Engineer: The target is a dinitrogenase iron-molybdenum cofactor biosynthesis protein from Eubacteriaceae, and the site is a mostly helical patch bordered by loops.

The target sequence is MKIAVSYDQGQVFDHFGKTKQFKVFDTEGKGVKTKWIVDAPEQNKFMLVGFLKGIGADVLICGKIGKDARQMLTDRNIQIFAGVSGDADAAIEHLLQGQLKDDVSAVCTGNM

The starting minibinder, 84 residues long, is MSEAARRARVLAKLRALLRRLPRKFDRYRRIYERRLEREENADGLFAIAFEFLFILLREGEVSGEEREIIERVIREIAEEAAAD

Structure prediction before any mutation:
Amino acid sequence: MKIAVSYDQGQVFDHFGKTKQFKVFDTEGKGVKTKWIVDAPEQNKFMLVGFLKGIGADVLICGKIGKDARQMLTDRNIQIFAGVSGDADAAIEHLLQGQLKDDVSAVCTGNM
Amino acid sequence: MSEAARRARVLAKLRALLRRLPRKFDRYRRIYERRLEREENADGLFAIAFEFLFILLREGEVSGEEREIIERVIREIAEEAAAD
Repeated sequence: MKIAVSYDQGQVFDHFGKTKQFKVFDTEGKGVKTKWIVDAPEQNKFMLVGFLKGIGADVLICGKIGKDARQMLTDRNIQIFAGVSGDADAAIEHLLQGQLKDDVSAVCTGNM
Repeated sequence: MSEAARRARVLAKLRALLRRLPRKFDRYRRIYERRLEREENADGLFAIAFEFLFILLREGEVSGEEREIIERVIREIAEEAAAD
């Protein structure tokens, strides 16, 4: 399973549409096999969604996310956990233990 | 403009822009063109096009000249998305 975290300096980043980097985790069962950081493309929602599909992400962990971006990701079979904050590696551990919740109310004021 | 009309306009522009890619990617282009045909709205068309182009940059064994072409196509599609 491949998990992308909207990322800034160790933390889950606050706004999906403004993501500068993703921290990507390859997992097997409850274990992390590898992890790495990639630069995100320009902050265009179509490019961000296309990028996540292009790297093969199955799951996105992020802060706030726009309604349109959420719909496009869901339509492309990317599971979303929005409204997440704090340490990115801790968020992954919570996800793998079944403890991370998707906050559907964590919506940006814009489209992203 | 109706969503069907918007979709048709965007699809036509994306096909024209994707045909500018190096011919060595023709097999990938045909696969992604079929995916574009199935997509019901214009927003999805943009997302599919960028997915394809980012795969080419990551996996396509591109020369410097080929990379410049792909990056120009990316910029032109981004301009279409911004104007849409």

How do they meet?

Analyst: Mainly through the binder's third helix, which lies against target residues including F46, M47, G50 and F51. All structures and binding outcomes here come from a model's predictions and are not measurements.

Engineer: Take A to S at position 78, in the binder's fourth helix, where alanine grazes target N44 and M47. Would that tighten or loosen the predicted grip?

Analyst: Neither, likely. Serine keeps those faint contacts and also brushes target E42, but its hydroxyl seems to add little. Alanine stays.

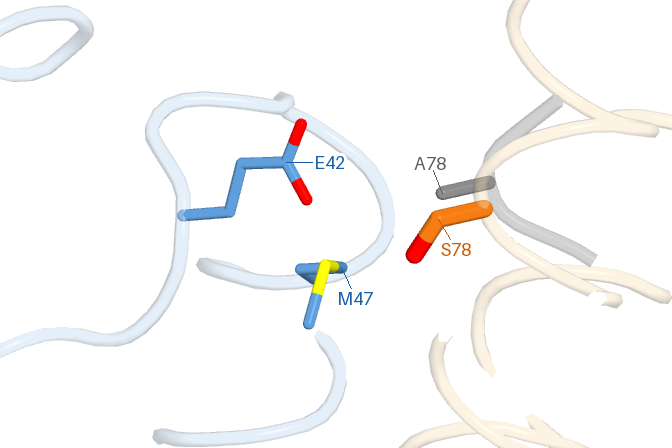
A to S at position 78 is shown near target E42 and M47, with the old side chain gray, the new one orange and target residues blue. The close-ups each come from a single predicted structure, whose polar contacts are dashed; a bond that most other predictions lack is treated as absent in the text.

Engineer: Consider E to W at position 51, F to W at 54 and I to Y at 55. Binder E51 rests against target G50 and K53, F54 against target P41, M47 and F51, and I55 against target G54. Is predicted binding diminished?

Analyst: Yes, greatly, and the variant is dropped. It has no reliable bound arrangement. Three larger aromatic side chains may crowd the helices apart, though no single substitution can be blamed.

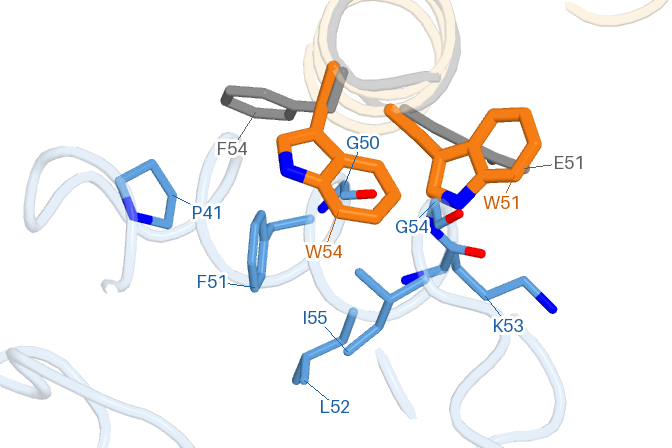
F to W at position 54 and E to W at 51 are laid onto the earlier pose, near target P41, G50, F51 and K53.

Engineer: For A to V at position 47, where alanine only skims target F46, V49, G50 and R76, which way does predicted binding move, if at all?

Analyst: Upward: it is predicted to improve greatly, making this the best design so far. Valine settles against target F46, V49 and R76. Its two extra methyl groups probably fill space that alanine leaves open, burying more nonpolar surface.

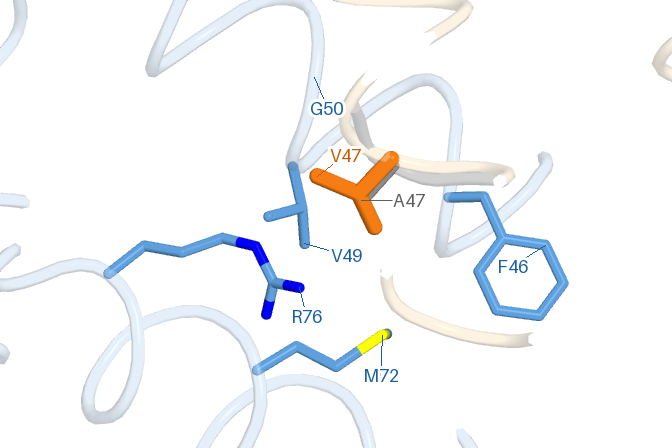
A to V at position 47 is shown among target F46, V49, G50, M72 and R76.

Engineer: With V47 carried forward, assess D to A at position 43, F to K at 54 and R to K at 58. Binder D43 touches target F46, and F54 covers target P41, M47 and F51. R58 leans on target I55 and hydrogen bonds to the backbone of target G54.

Analyst: The variant is expected to lose much of its affinity and is discarded. Its placement on the target is uncertain. A charged lysine facing a nonpolar patch is a plausible cause, but the other substitutions may contribute.

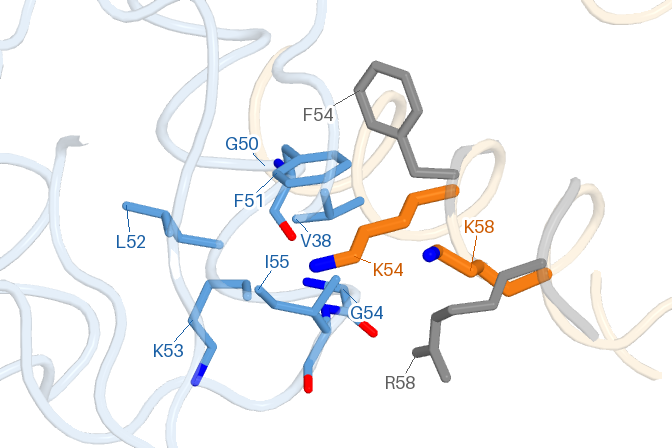
F to K at position 54 and R to K at 58 are overlaid on the earlier pose, near target F51, G54 and I55.

Engineer: Would D to Y at position 43, E to R at 51 and A to G at 78 tighten or loosen the grip? D43 contacts target F46, E51 meets target G50 and K53, and A78 grazes target N44 and M47.

Analyst: Loosen it sharply, the prediction says, so none is kept. There is no dependable complex to inspect. Arginine could repel target K53, glycine could destabilize its helix, or tyrosine could be too bulky.

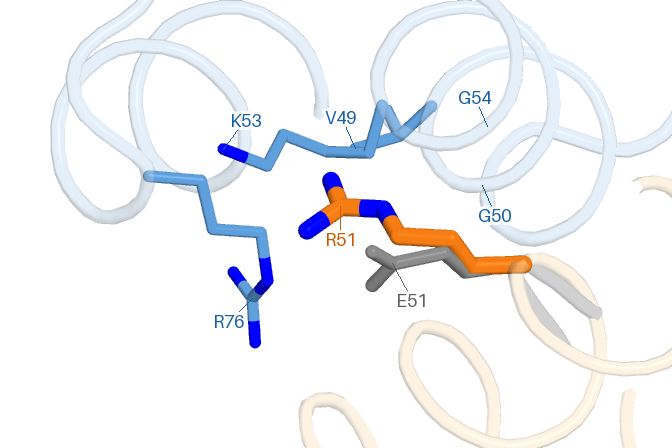
E to R at position 51 is placed on the earlier pose, near target G50, K53 and R76.

Engineer: Now A to L at position 78 alone, replacing that light touch on target N44 and M47. Is binding diminished?

Analyst: No, predicted binding is about the same, and the best design so far keeps alanine. Leucine makes fuller contact with both target residues, but that alone apparently brings little benefit.

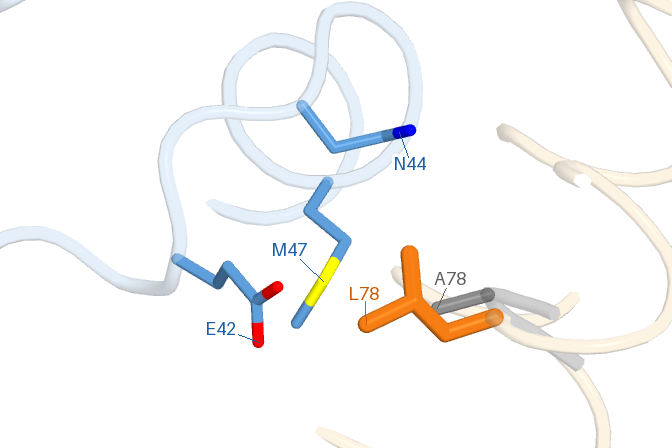
A to L at position 78 appears beside target E42, N44 and M47.

Engineer: Binder F50 sits against target F46 and M47. For F to H at position 50, what is the direction of any change?

Analyst: Downward: modelled binding deteriorates severely, so phenylalanine stays. Histidine reaches the same two residues, which suggests that the nature of the contact matters. Its smaller, polar ring is probably costlier to bury against an aromatic ring and a methionine.

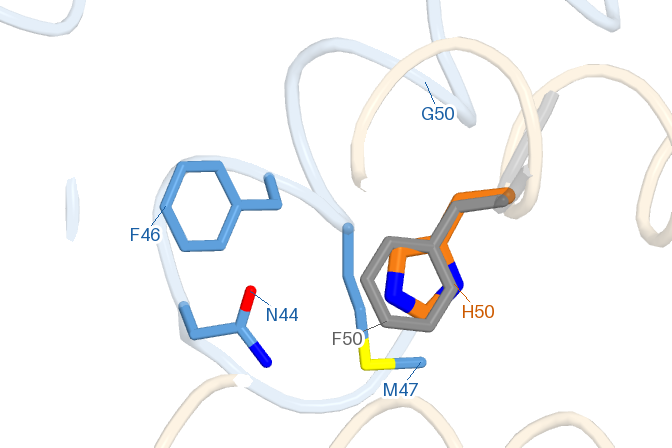
F to H at position 50 is drawn with target N44, F46, M47 and G50.

Engineer: Assess I to T at position 55, E to R at 59 and A to L at 78. Binder I55 rests on target G54, E59 has no lasting target contact, and A78 skims target N44 and M47.

Analyst: It is predicted to gain affinity, and all three substitutions enter the best design so far. L78 lies against target E42, N44 and M47, T55 only brushes target G54, and R59 finds no steady partner. Leucine alone makes little difference, so the gain seems to need at least one of the other two. The contacts do not show why.

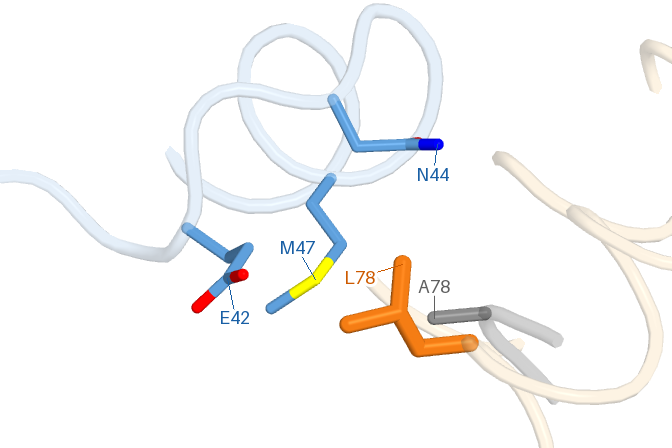
A to L at position 78 is pictured with target E42, N44 and M47.

Engineer: From there, would R to E at position 35, F to Y at 46 and I to T at 77 tighten or loosen the grip? Binder F46 touches the target's own F46, while R35 and I77 make no consistent contact.

Analyst: Likely neither, by the prediction, and none is adopted. Y46 keeps the aromatic contact, T77 remains unengaged, and E35 forms a salt bridge with target R76. Binder E51 also pairs with R76, while V47 reaches target M72 and F50 reaches target G50. More contacts need not mean stronger predicted binding.

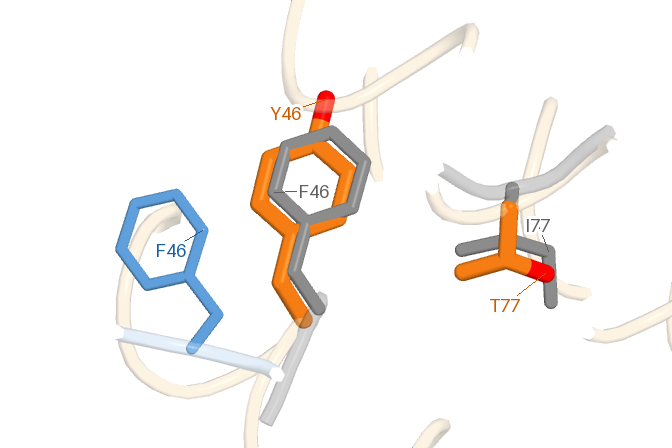
F to Y at position 46 and I to T at 77 are shown with target F46.

Engineer: Is binding diminished by R to E at position 35 on its own? That arginine, in the second helix, has no regular partner on the target.

Analyst: No, computed binding is essentially unchanged, and R35 stays. Both E35 and E51 again form salt bridges with target R76, so this substitution suffices to produce them. The cost of pulling water away from the charges may offset their attraction.

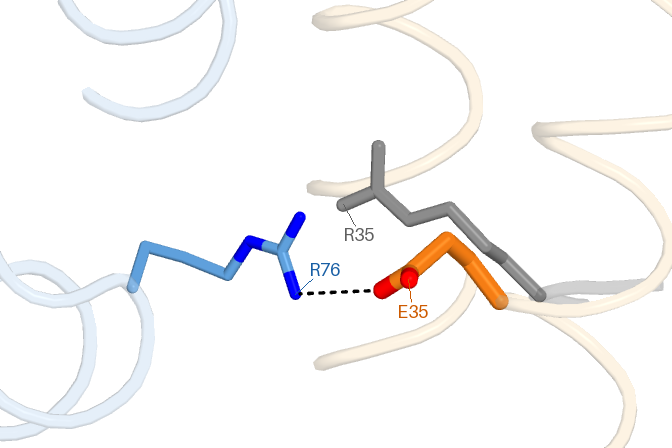
R to E at position 35 appears with target R76.

Engineer: Binder R58 touches target I55, hydrogen bonds to the backbone of target G54 and lies near the like charge of target K2. For R to V at position 58, does binding move either way?

Analyst: No directional change is predicted, so arginine remains. Valine retains only the contact with target I55. Losing the hydrogen bond may balance relief from repulsion, or both may be minor.

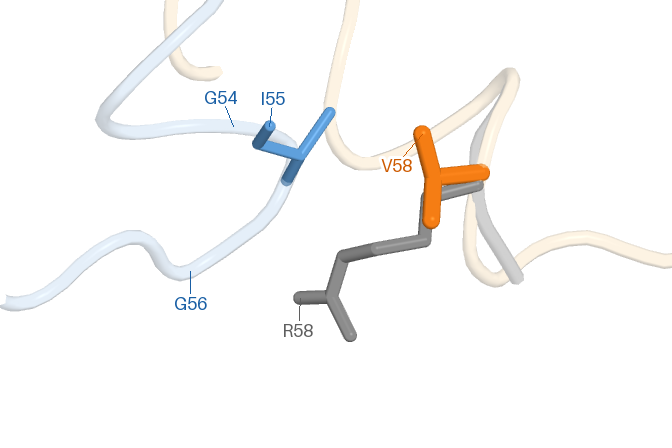
R to V at position 58 is drawn beside target G54, I55 and G56.

Engineer: Assess E to M at position 51, F to Y at 54 and R to Q at 58. E51 meets target G50 and K53, F54 covers target P41, M47 and F51, and R58 has the contacts just described.

Analyst: A large loss of affinity is expected, and the variant is set aside. M51 keeps only target K53, Y54 only target F51, and Q58 only target I55. Tyrosine's hydroxyl may displace the ring from its nonpolar seat, but that effect is not isolated.

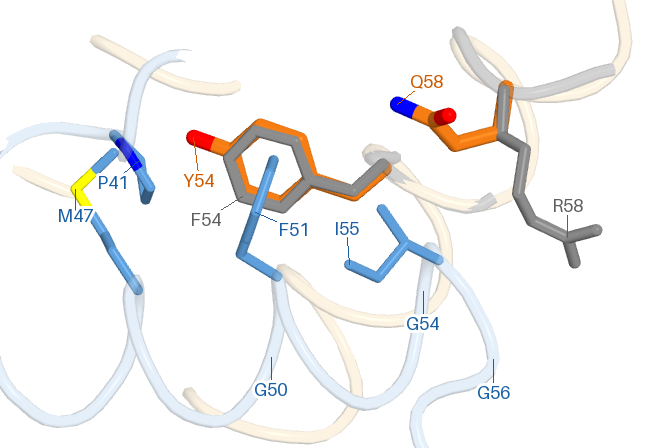
F to Y at position 54 and R to Q at 58 are shown near target P41, M47, F51 and I55.

Engineer: Would I to L at position 48 tighten or loosen the grip? This isoleucine is in the third helix but has no sustained contact with the target.

Analyst: Neither, in the prediction, and I48 is retained. Leucine is equally uninvolved, so this conservative swap probably leaves the binding face much as it is.

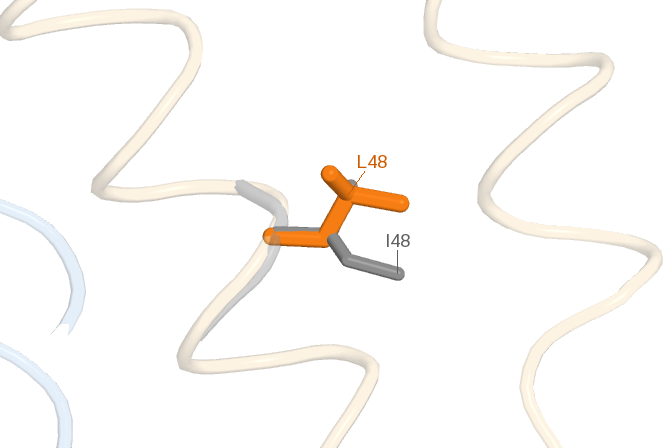
I to L at position 48 is shown with no target residue close enough to draw.

Engineer: Take E to Y at position 51, T to V at 55 and R to F at 75. E51 lies on target G50 and K53, T55 grazes target G54, and R75 has no stable contact. Is predicted binding diminished?

Analyst: Yes, severely, and nothing carries forward. The binder cannot be placed with confidence. A bulky ring may fit poorly over target G50, where the helices presumably run close together, though the other substitutions could also matter.

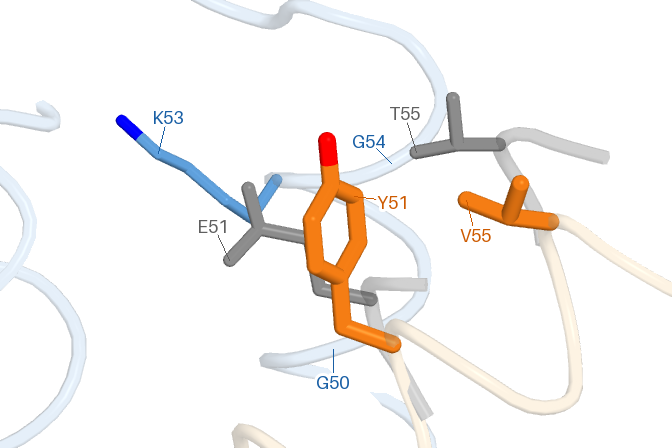
E to Y at position 51 and T to V at 55 appear with target G50, K53 and G54.

Engineer: What is the direction of any change for F to H at position 54, I to K at 74 and R to K at 75? F54 contacts target P41, M47 and F51, I74 just reaches target M47, and R75 lacks a steady partner.

Analyst: Downward: predicted binding falls steeply, and the variant is dropped. Yet H54 keeps all three neighbours, and K74 presses on target M47 and forms a salt bridge with target E42. K75 stays unengaged. Putting polar groups against nonpolar surface may cost more than the salt bridge returns.

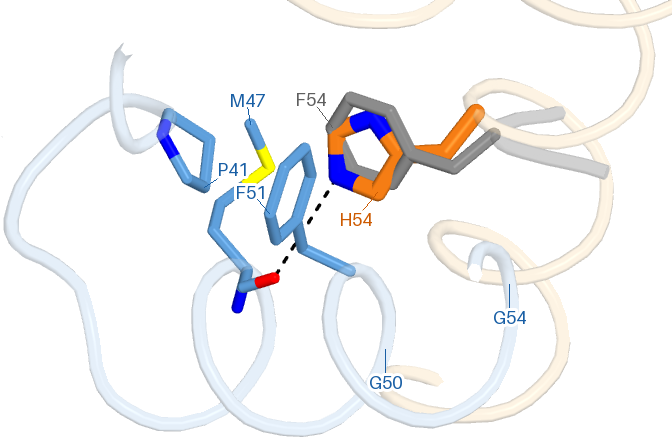
F to H at position 54 is drawn among target P41, M47, G50, F51 and G54.

Engineer: Assess F to Q at position 54, R to S at 58 and L to M at 78. F54 has those same three neighbours, R58 engages target G54 and I55 near K2, and L78 meets target E42, N44 and M47.

Analyst: It is predicted to lose a great deal of affinity and is not kept. Q54 leaves target P41 and M47, touching target F51, G54 and I55. S58 merely skims target G54 and I55, and M78 loses target N44. Removing the phenyl ring is a reasonable suspect, though the three effects cannot be separated.

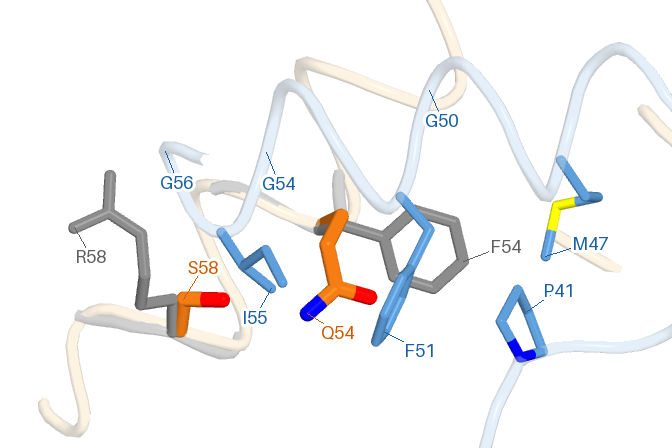
F to Q at position 54 and R to S at 58 are pictured near target P41, M47, F51, G54 and I55.

Engineer: Which design is best overall?

Analyst: The one combining A to V at position 47, I to T at 55, E to R at 59 and A to L at 78. It is predicted to bind far better than the start, with a confidently modelled interface.

Its sequence is MSEAARRARVLAKLRALLRRLPRKFDRYRRIYERRLEREENADGLFVIAFEFLFTLLRRGEVSGEEREIIERVIREILEEAAAD

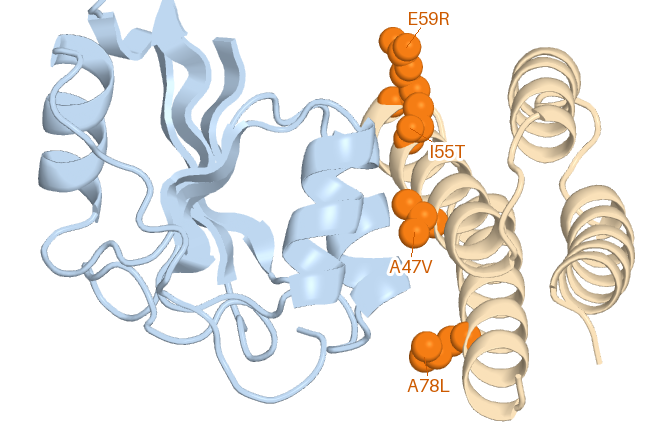
The whole final complex has the target in pale blue and the binder in pale orange, with side chains that differ from the start as orange spheres.

Engineer: What does this target want from a binder?

Analyst: The predictions favor a closely fitted nonpolar face on the binder's third helix. The clearest evidence is for valine at 47, against target F46, V49 and R76, and phenylalanine at 50, against target F46 and M47. They also favor keeping F54 over target P41, M47 and F51, and E51 beside target G50 and K53. Every variant replacing either fares far worse, although each carries other substitutions too.

Around that core, binder D43, F46 and A81 surround target F46, and E39 pairs with target R76. Position 58 accepts arginine or valine. Position 78 accepts alanine, serine or leucine, with leucine favored in company with T55 and R59. Extra salt bridges to target R76 bring no evident gain. The predictions argue against polar replacements for the phenylalanines at 50 and 54, and against loading positions 51, 54 and 55 with larger aromatic rings.